User: Which surface of the flagellar assembly factor FliW, from Bacillaceae, does this 94-residue minibinder cover?

Target: MHIETKYHGAISVPEADHKRFPNGLPGFETEKMFVLLPFADNTPYYILQSVKTPELAFVLVNPFLFFETYQFTLDDHTKQAMDVKAREELAVYTVVTLKEPFEETTVNLKAPIVINQRTGKARQMILEDQVYTTRQLLVERNEEASECSS

Starting binder: NILEQEEIELKIELNFKGKLKKVKINIIKSRFKDRTRFDVLIKDNDGYTARARIIRFKSGRITVERLPVKEKKIMDEKFFYKLVLLIIVKVVAQ

Backbone model:
Amino acid sequence: MHIETKYHGAISVPEADHKRFPNGLPGFETEKMFVLLPFADNTPYYILQSVKTPELAFVLVNPFLFFETYQFTLDDHTKQAMDVKAREELAVYTVVTLKEPFEETTVNLKAPIVINQRTGKARQMILEDQVYTTRQLLVERNEEASECSS
Amino acid sequence: NILEQEEIELKIELNFKGKLKKVKINIIKSRFKDRTRFDVLIKDNDGYTARARIIRFKSGRITVERLPVKEKKIMDEKFFYKLVLLIIVKVVAQ
Repeated sequence: MHIETKYHGAISVPEADHKRFPNGLPGFETEKMFVLLPFADNTPYYILQSVKTPELAFVLVNPFLFFETYQFTLDDHTKQAMDVKAREELAVYTVVTLKEPFEETTVNLKAPIVINQRTGKARQMILEDQVYTTRQLLVERNEEASECSS
Repeated sequence: NILEQEEIELKIELNFKGKLKKVKINIIKSRFKDRTRFDVLIKDNDGYTARARIIRFKSGRITVERLPVKEKKIMDEKFFYKLVLLIIVKVVAQ
């Protein structure tokens, strides 16, 4: 199947490699099919590209490289909905929001994208019981701006 | 076989492990018929160093290879990958 992409031009991707989001993504509920492409090989960065909408693509990162304590558990109904048979089947990604200036760039740790690598079933979760933020800085912020708040 | 060559310098300030890092990034951009190569040298104000070769193919595919450095102070891997994202967005994908 040939698709048009935001960053990779026209590419050919087997339908078996599509990632299926039965309920889409928040704000994009009609976008059910994506492909996961490396943003750059040998880096933790990926592009989640809409199959039908060329300009709709998300920059993703493997959060465990940058946030060593990041973790969460899937409840049983989510495991069943995603057809999870083993933990090793799951891949976890978080959305990067690129900013100008770059040091304001954020990662959405509260709403990871979880993909079952065996089946291609995927969803974006909301971690309600965790302390994670939707706007975790990828880069540490300068401290001088916060000194007056204490 | 290099068709065109350009030097690019980026300077950025970032916090890392509670310390302000002033980073200089020097890039030699070499354009070929079917790809562009970016030879990258990164140094911070404490002497930590990283080298990388980034290749952008005509297809839009990008590869990153971290290269060995001769310097004794080797840049932290997490910090390196944060700077790699900056380099891709500001320079390579332009």

Model: The binder's helix lies across a largely hydrophobic patch formed by target Phe39, Tyr45, Phe66, Leu98 and Phe102. Its fifth strand makes backbone hydrogen bonds with target Asp41 and Asn42, while its first strand and the following loop meet the target stretch from Val139 to Asn142. All structures and binding changes here are computed predictions, not measurements. Each step makes substitutions in the template, the best binder so far.

User: What does isoleucine 12 to phenylalanine do?

Model: It is predicted to be deleterious. Binder Ile12, on the first strand, only grazes target Phe102 and Glu103, whereas the larger ring packs against both. The added contact does not explain the loss, and the template keeps isoleucine.

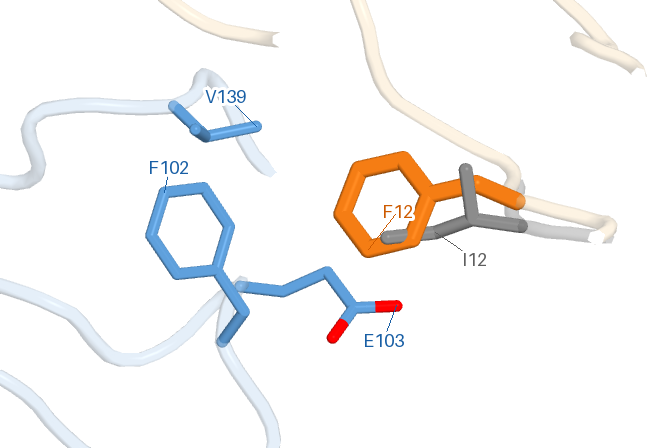
Isoleucine 12 to phenylalanine near target Phe102 and Glu103, with old side chains gray, new ones orange and target residues blue. Dashes in these pictures mark polar contacts in a single prediction; only those that persist from model to model count as bonds in the text.

User: And leucine 85 to methionine with lysine 90 to histidine, both in the helix?

Model: The pair scores below the template and is dropped. Methionine reaches the same target residues as leucine: Phe39, Tyr45, Leu98 and Phe102. Histidine replaces a salt bridge to target Glu100 with a hydrogen bond. Either a more flexible side chain in the hydrophobic patch or the weaker charge pairing could be responsible.

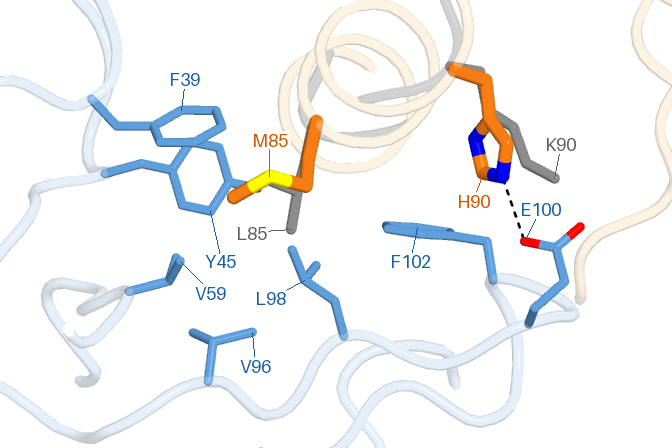
Leucine 85 to methionine and lysine 90 to histidine, with target Phe39, Tyr45, Leu98, Glu100 and Phe102.

User: What about leucine 86 to isoleucine with lysine 90 to methionine?

Model: Predicted affinity falls sharply, so neither is kept. Isoleucine still rests against target Phe102, but uncharged methionine loses the salt bridge to target Glu100 and finds no stable partner. That loss is a plausible cause, though isoleucine's branched shape, less suited to a helix, may contribute.

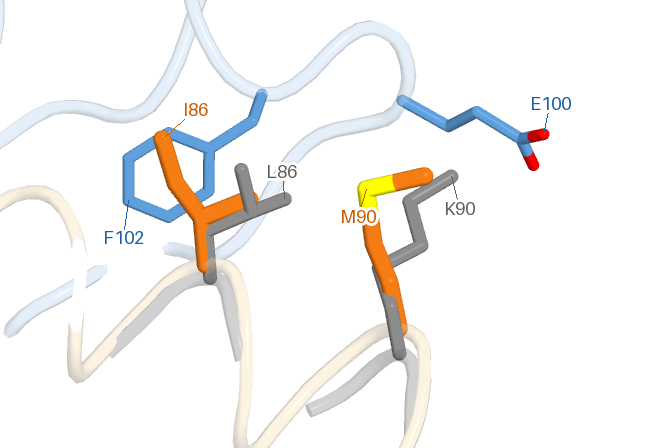
Leucine 86 to isoleucine and lysine 90 to methionine, with target Glu100 and Phe102.

User: How does asparagine 15 to aspartate fare with valine 89 to isoleucine?

Model: The combination is favored by the calculation and becomes the template. In the helix, valine touches only target Leu98, while isoleucine, one carbon larger, also reaches Tyr7 and Phe39. Aspartate gives up asparagine's packing and its hydrogen bond to the backbone of target Arg141. Binder Arg56 gains a bond to the target Tyr7 backbone. Fuller hydrophobic packing may explain the gain, but neither substitution is isolated.

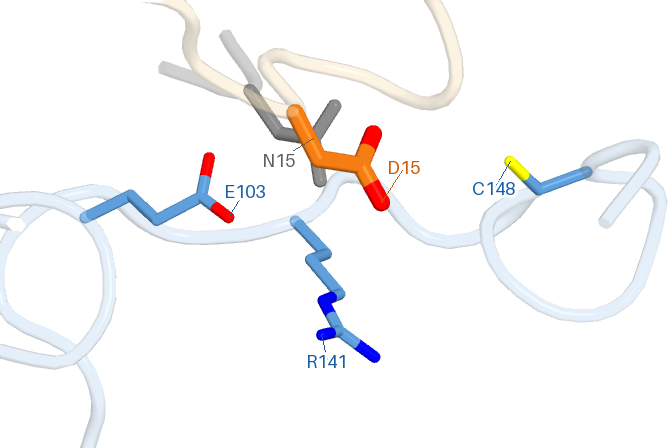
Asparagine 15 to aspartate near target Glu103 and Arg141, with the old binder laid onto the new pose.

User: And isoleucine 88 to leucine?

Model: This ranks higher and is carried forward. The helix residue keeps its contact with target Phe39 and adds Ala40, while binder Ala93 settles against target Tyr7. The two side chains are the same size, so leucine's shape or greater helix preference probably accounts for the difference.

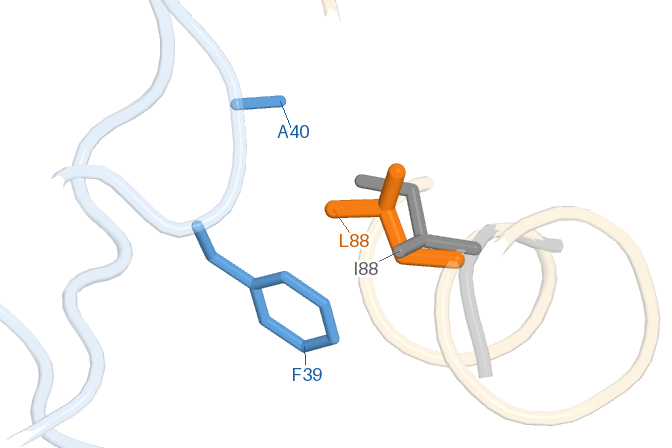
Isoleucine 88 to leucine beside target Phe39 and Ala40.

User: What comes of glutamate 13 to proline with lysine 78 to arginine?

Model: Together they are predicted to be neutral, leaving the template unchanged. Binder position 13 only brushes target Glu103 either way. Arginine, in the helix, stays against target Phe66 and adds a salt bridge to Glu68. However, binder Leu85 loses touch with target Leu98 and Phe102, so gains and losses may cancel.

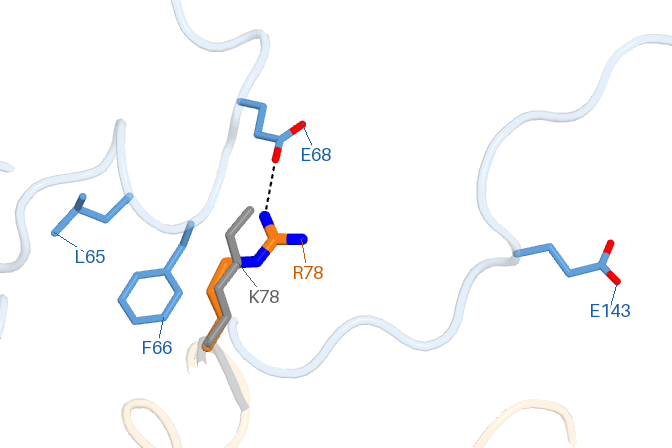
Lysine 78 to arginine near target Leu65, Phe66 and Glu68.

User: Does phenylalanine 16 to histidine change anything?

Model: It scores level with the template and is not adopted. Phenylalanine has no lasting target contact here, and histidine just skims target Arg141. The pose shifts, giving the first strand new contacts with target Phe102 and Val139, while binder Lys90 loses its salt bridge. That bridge may therefore be dispensable when other contacts compensate.

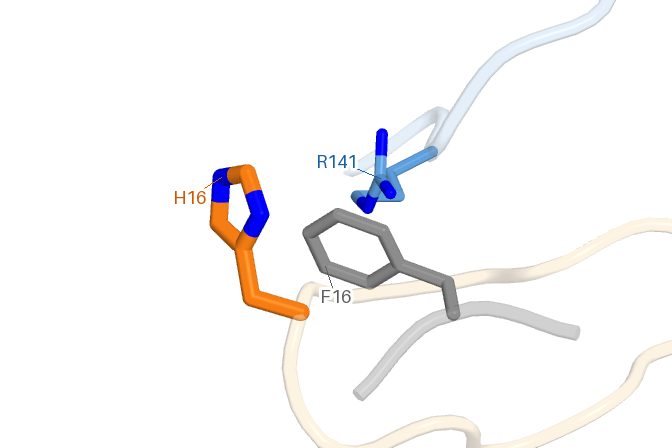
Phenylalanine 16 to histidine near target Arg141, with the old binder laid onto the new pose.

User: What about isoleucine 62 to leucine, on the fifth strand?

Model: Predicted affinity holds steady, and isoleucine stays. Leucine adds target Phe39 to the existing Ala40 contact. Both residues make the same backbone-to-backbone hydrogen bond with target Asp41, which needs no particular side chain.

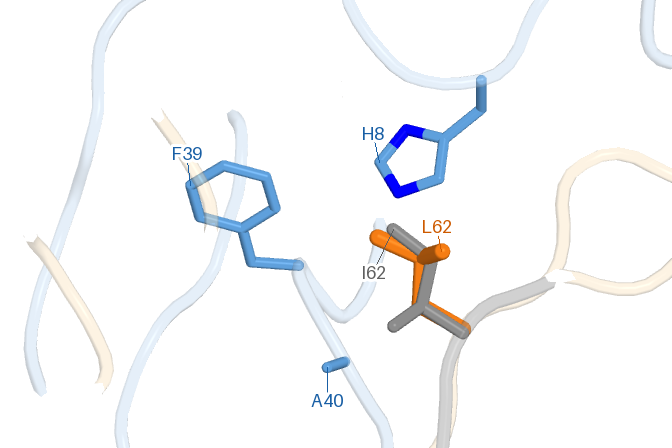
Isoleucine 62 to leucine among target His8, Phe39 and Ala40.

User: And isoleucine 62 to tyrosine with leucine 86 to valine?

Model: The calculation has no preference, so the template stands. Tyrosine keeps the bond to target Asp41, spreads over Tyr7, His8, Phe39 and Ala40, and hydrogen-bonds to the Tyr7 backbone. Valine still meets target Phe102. Meanwhile, binder Leu85 loses target Phe39 and Phe102, possibly offsetting tyrosine's wider reach.

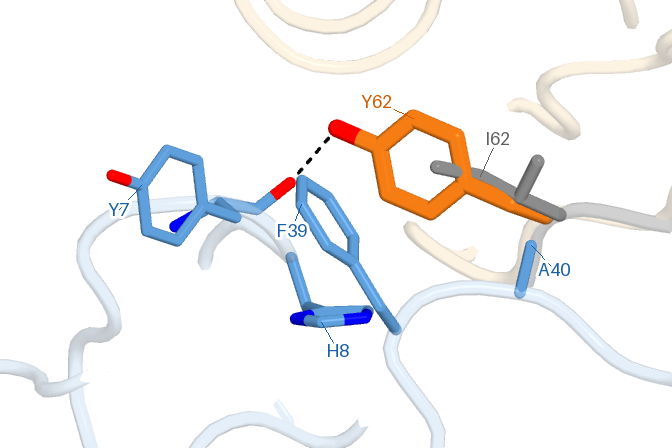
Isoleucine 62 to tyrosine among target Tyr7, His8, Phe39 and Ala40.

User: How do lysine 82 to threonine and leucine 86 to phenylalanine do?

Model: Predicted affinity rises, and both enter the template. Lysine lies against target Phe66, Leu138 and Val139 and hydrogen-bonds to the Leu138 backbone. The shorter threonine touches Leu138 and Phe102 instead. Phenylalanine, like leucine, meets target Phe102, as binder Ile12 now does, and binder Lys17 gains a backbone bond with target Glu140. Closer packing around Phe102 may help, but the credit belongs to the pair.

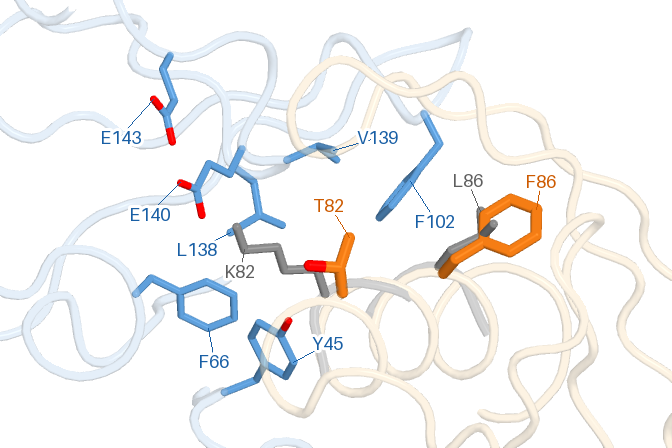
Lysine 82 to threonine and leucine 86 to phenylalanine, with target Phe66, Phe102, Leu138 and Val139.

User: What follows from lysine 17 to arginine with phenylalanine 86 to threonine?

Model: The result is predicted to be neutral, and neither is retained. In the binder's loop, arginine adds a salt bridge to target Glu140, but binder Asp15 loses one that it makes with target Arg141 in the current template. Threonine still touches target Phe102, suggesting that binder position 86 does not require a ring.

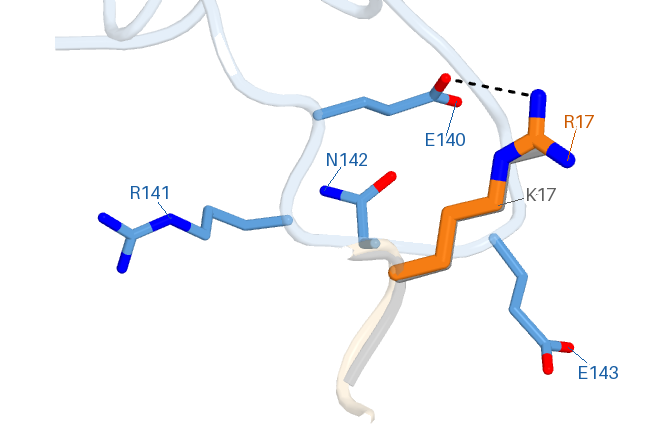
Lysine 17 to arginine beside target Glu140 and Arg141.

User: And isoleucine 62 to arginine?

Model: It ranks alongside the template, which keeps isoleucine. Arginine preserves the bond with target Asp41 and adds hydrogen bonds to the backbones of Tyr7 and Phe39, while binder Arg56 and Ala93 lose their hold on Tyr7. With leucine and tyrosine also tolerated, the backbone seems to matter more here than the side chain.

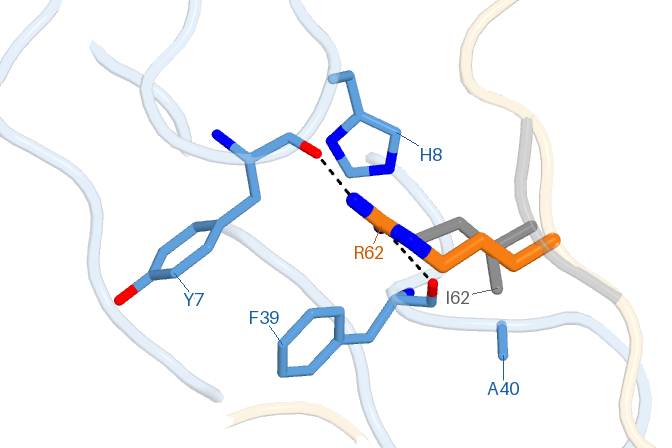
Isoleucine 62 to arginine among target Tyr7, His8, Phe39 and Ala40.

User: What does lysine 17 to arginine do alone?

Model: Predicted affinity is essentially unchanged, so lysine remains. Arginine again pairs with target Glu140 and also touches Glu143, while binder Asp15 loses its bridge to target Arg141. This looks like an even exchange of salt bridges.

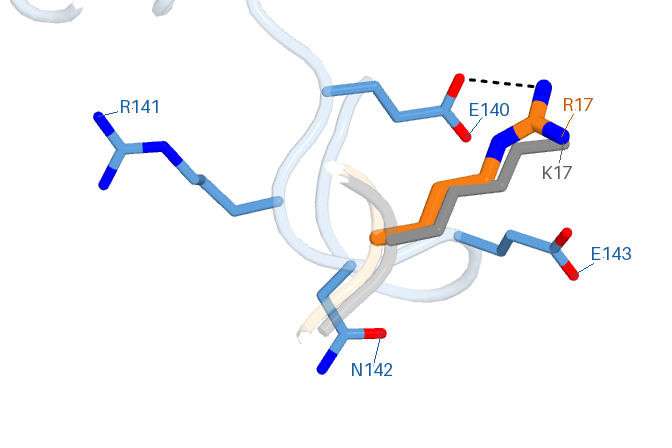
Lysine 17 to arginine with target Glu140, Arg141 and Glu143.

User: What about glycine 18 to glutamate with valine 64 to histidine?

Model: The pair scores about the same and is set aside. Where glycine hardly reaches the target, glutamate bonds backbone to backbone with Arg141 and rests on Asn142. Histidine keeps valine's contacts with target Asp41, Asn42 and Thr43, adding a hydrogen bond to the Asn42 backbone. Such polar bonds may do little more than replace bonds to water.

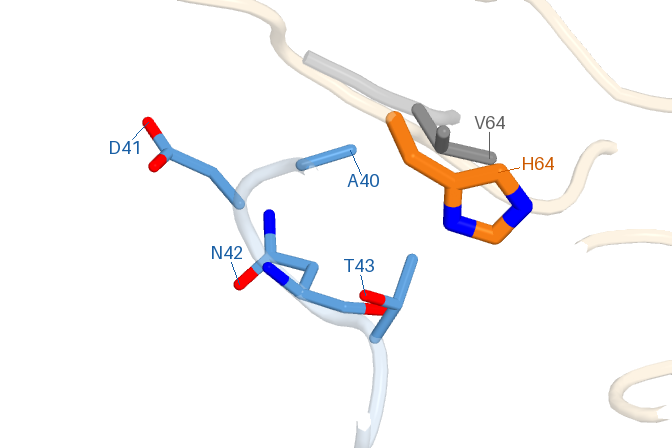
Valine 64 to histidine beside target Asp41, Asn42 and Thr43.

User: And leucine 85 to serine with phenylalanine 86 to methionine?

Model: This is strongly disfavored by the calculation and is discarded. Leucine spans target Phe39, Tyr45, Leu98 and Phe102, whereas small, polar serine reaches only Tyr45. Methionine keeps the Phe102 contact. Since binder position 86 accepts even threonine, the emptied hydrophobic patch is the likelier cause, though the substitutions are not separated.

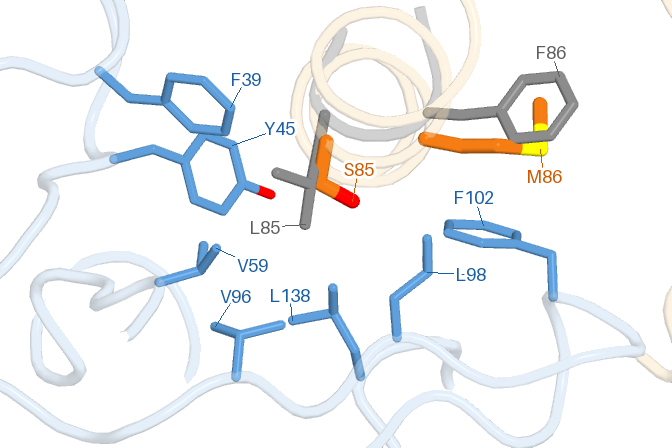
Leucine 85 to serine and phenylalanine 86 to methionine, with target Phe39, Tyr45, Leu98 and Phe102.

User: How does aspartate 15 to asparagine fare with lysine 17 to arginine?

Model: They rank even with the template and are not taken up. Asparagine stays against target Arg141 without a salt bridge, while arginine forms one with target Glu140. As arginine alone is also neutral, aspartate appears unnecessary in this setting, hinting that binder Ile89 drives the earlier paired gain.

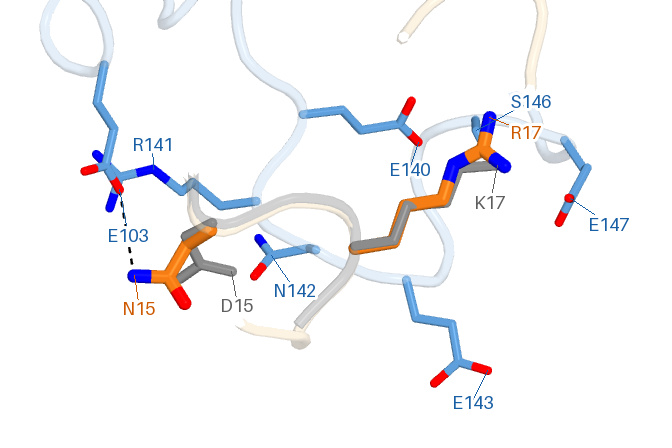
Aspartate 15 to asparagine and lysine 17 to arginine, with target Glu103, Glu140 and Arg141.

User: And arginine 61 to histidine with threonine 82 to tyrosine?

Model: The predicted effect is neutral, and the template holds. Histidine, on the fifth strand, turns a salt bridge with target Asp41 into a hydrogen bond. Tyrosine keeps target Phe102 and Leu138 and adds Val139, while the binder's contacts with target Glu140 diminish. Binder position 82 apparently has room for a ring.

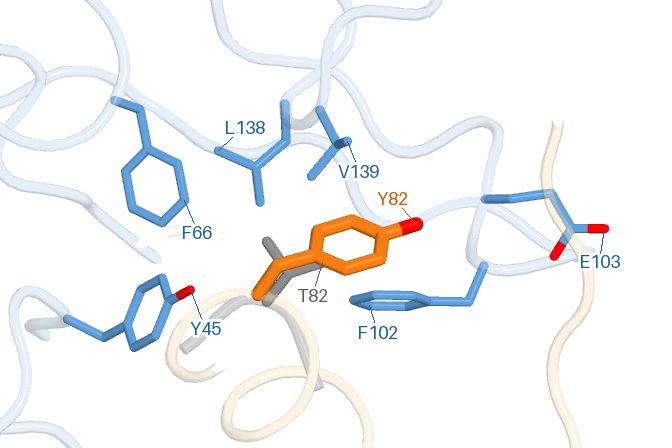
Threonine 82 to tyrosine among target Phe102, Leu138 and Val139.

User: Which design ranks highest overall, and what does this target want?

Model: The best design carries asparagine 15 to aspartate, lysine 82 to threonine, leucine 86 to phenylalanine, isoleucine 88 to leucine and valine 89 to isoleucine. It scores far above the start, with a confidently predicted interface.

Final binder: NILEQEEIELKIELDFKGKLKKVKINIIKSRFKDRTRFDVLIKDNDGYTARARIIRFKSGRITVERLPVKEKKIMDEKFFYTLVLFILIKVVAQ

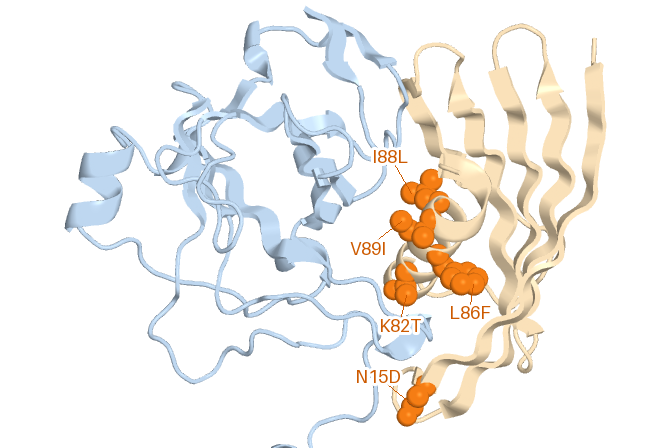
The final complex, with the target pale blue, the binder pale orange and side chains that differ from the start as orange spheres.

The predictions favor a helix that fills the target's hydrophobic patch: binder Leu85 in the middle, Leu88 against target Phe39 and Ala40, and Ile89 against target Tyr7, Phe39 and Leu98. Binder Thr82 and Phe86 are favored together beside target Phe102, though both positions accept alternatives. Binder Tyr81, never varied, lies against target Thr43, Pro44 and Phe66.

Binder positions 62 and 64 supply backbone bonds to target Asp41 and Asn42 and tolerate different side chains. Extra polar contacts there, or around target Glu140 and Arg141, bring no clear predicted gain. On the binder, the calculation argues against phenylalanine at 12 and, from paired substitutions only, against replacing Leu85, especially with a small polar residue, or removing the positive charge of Lys90 opposite target Glu100.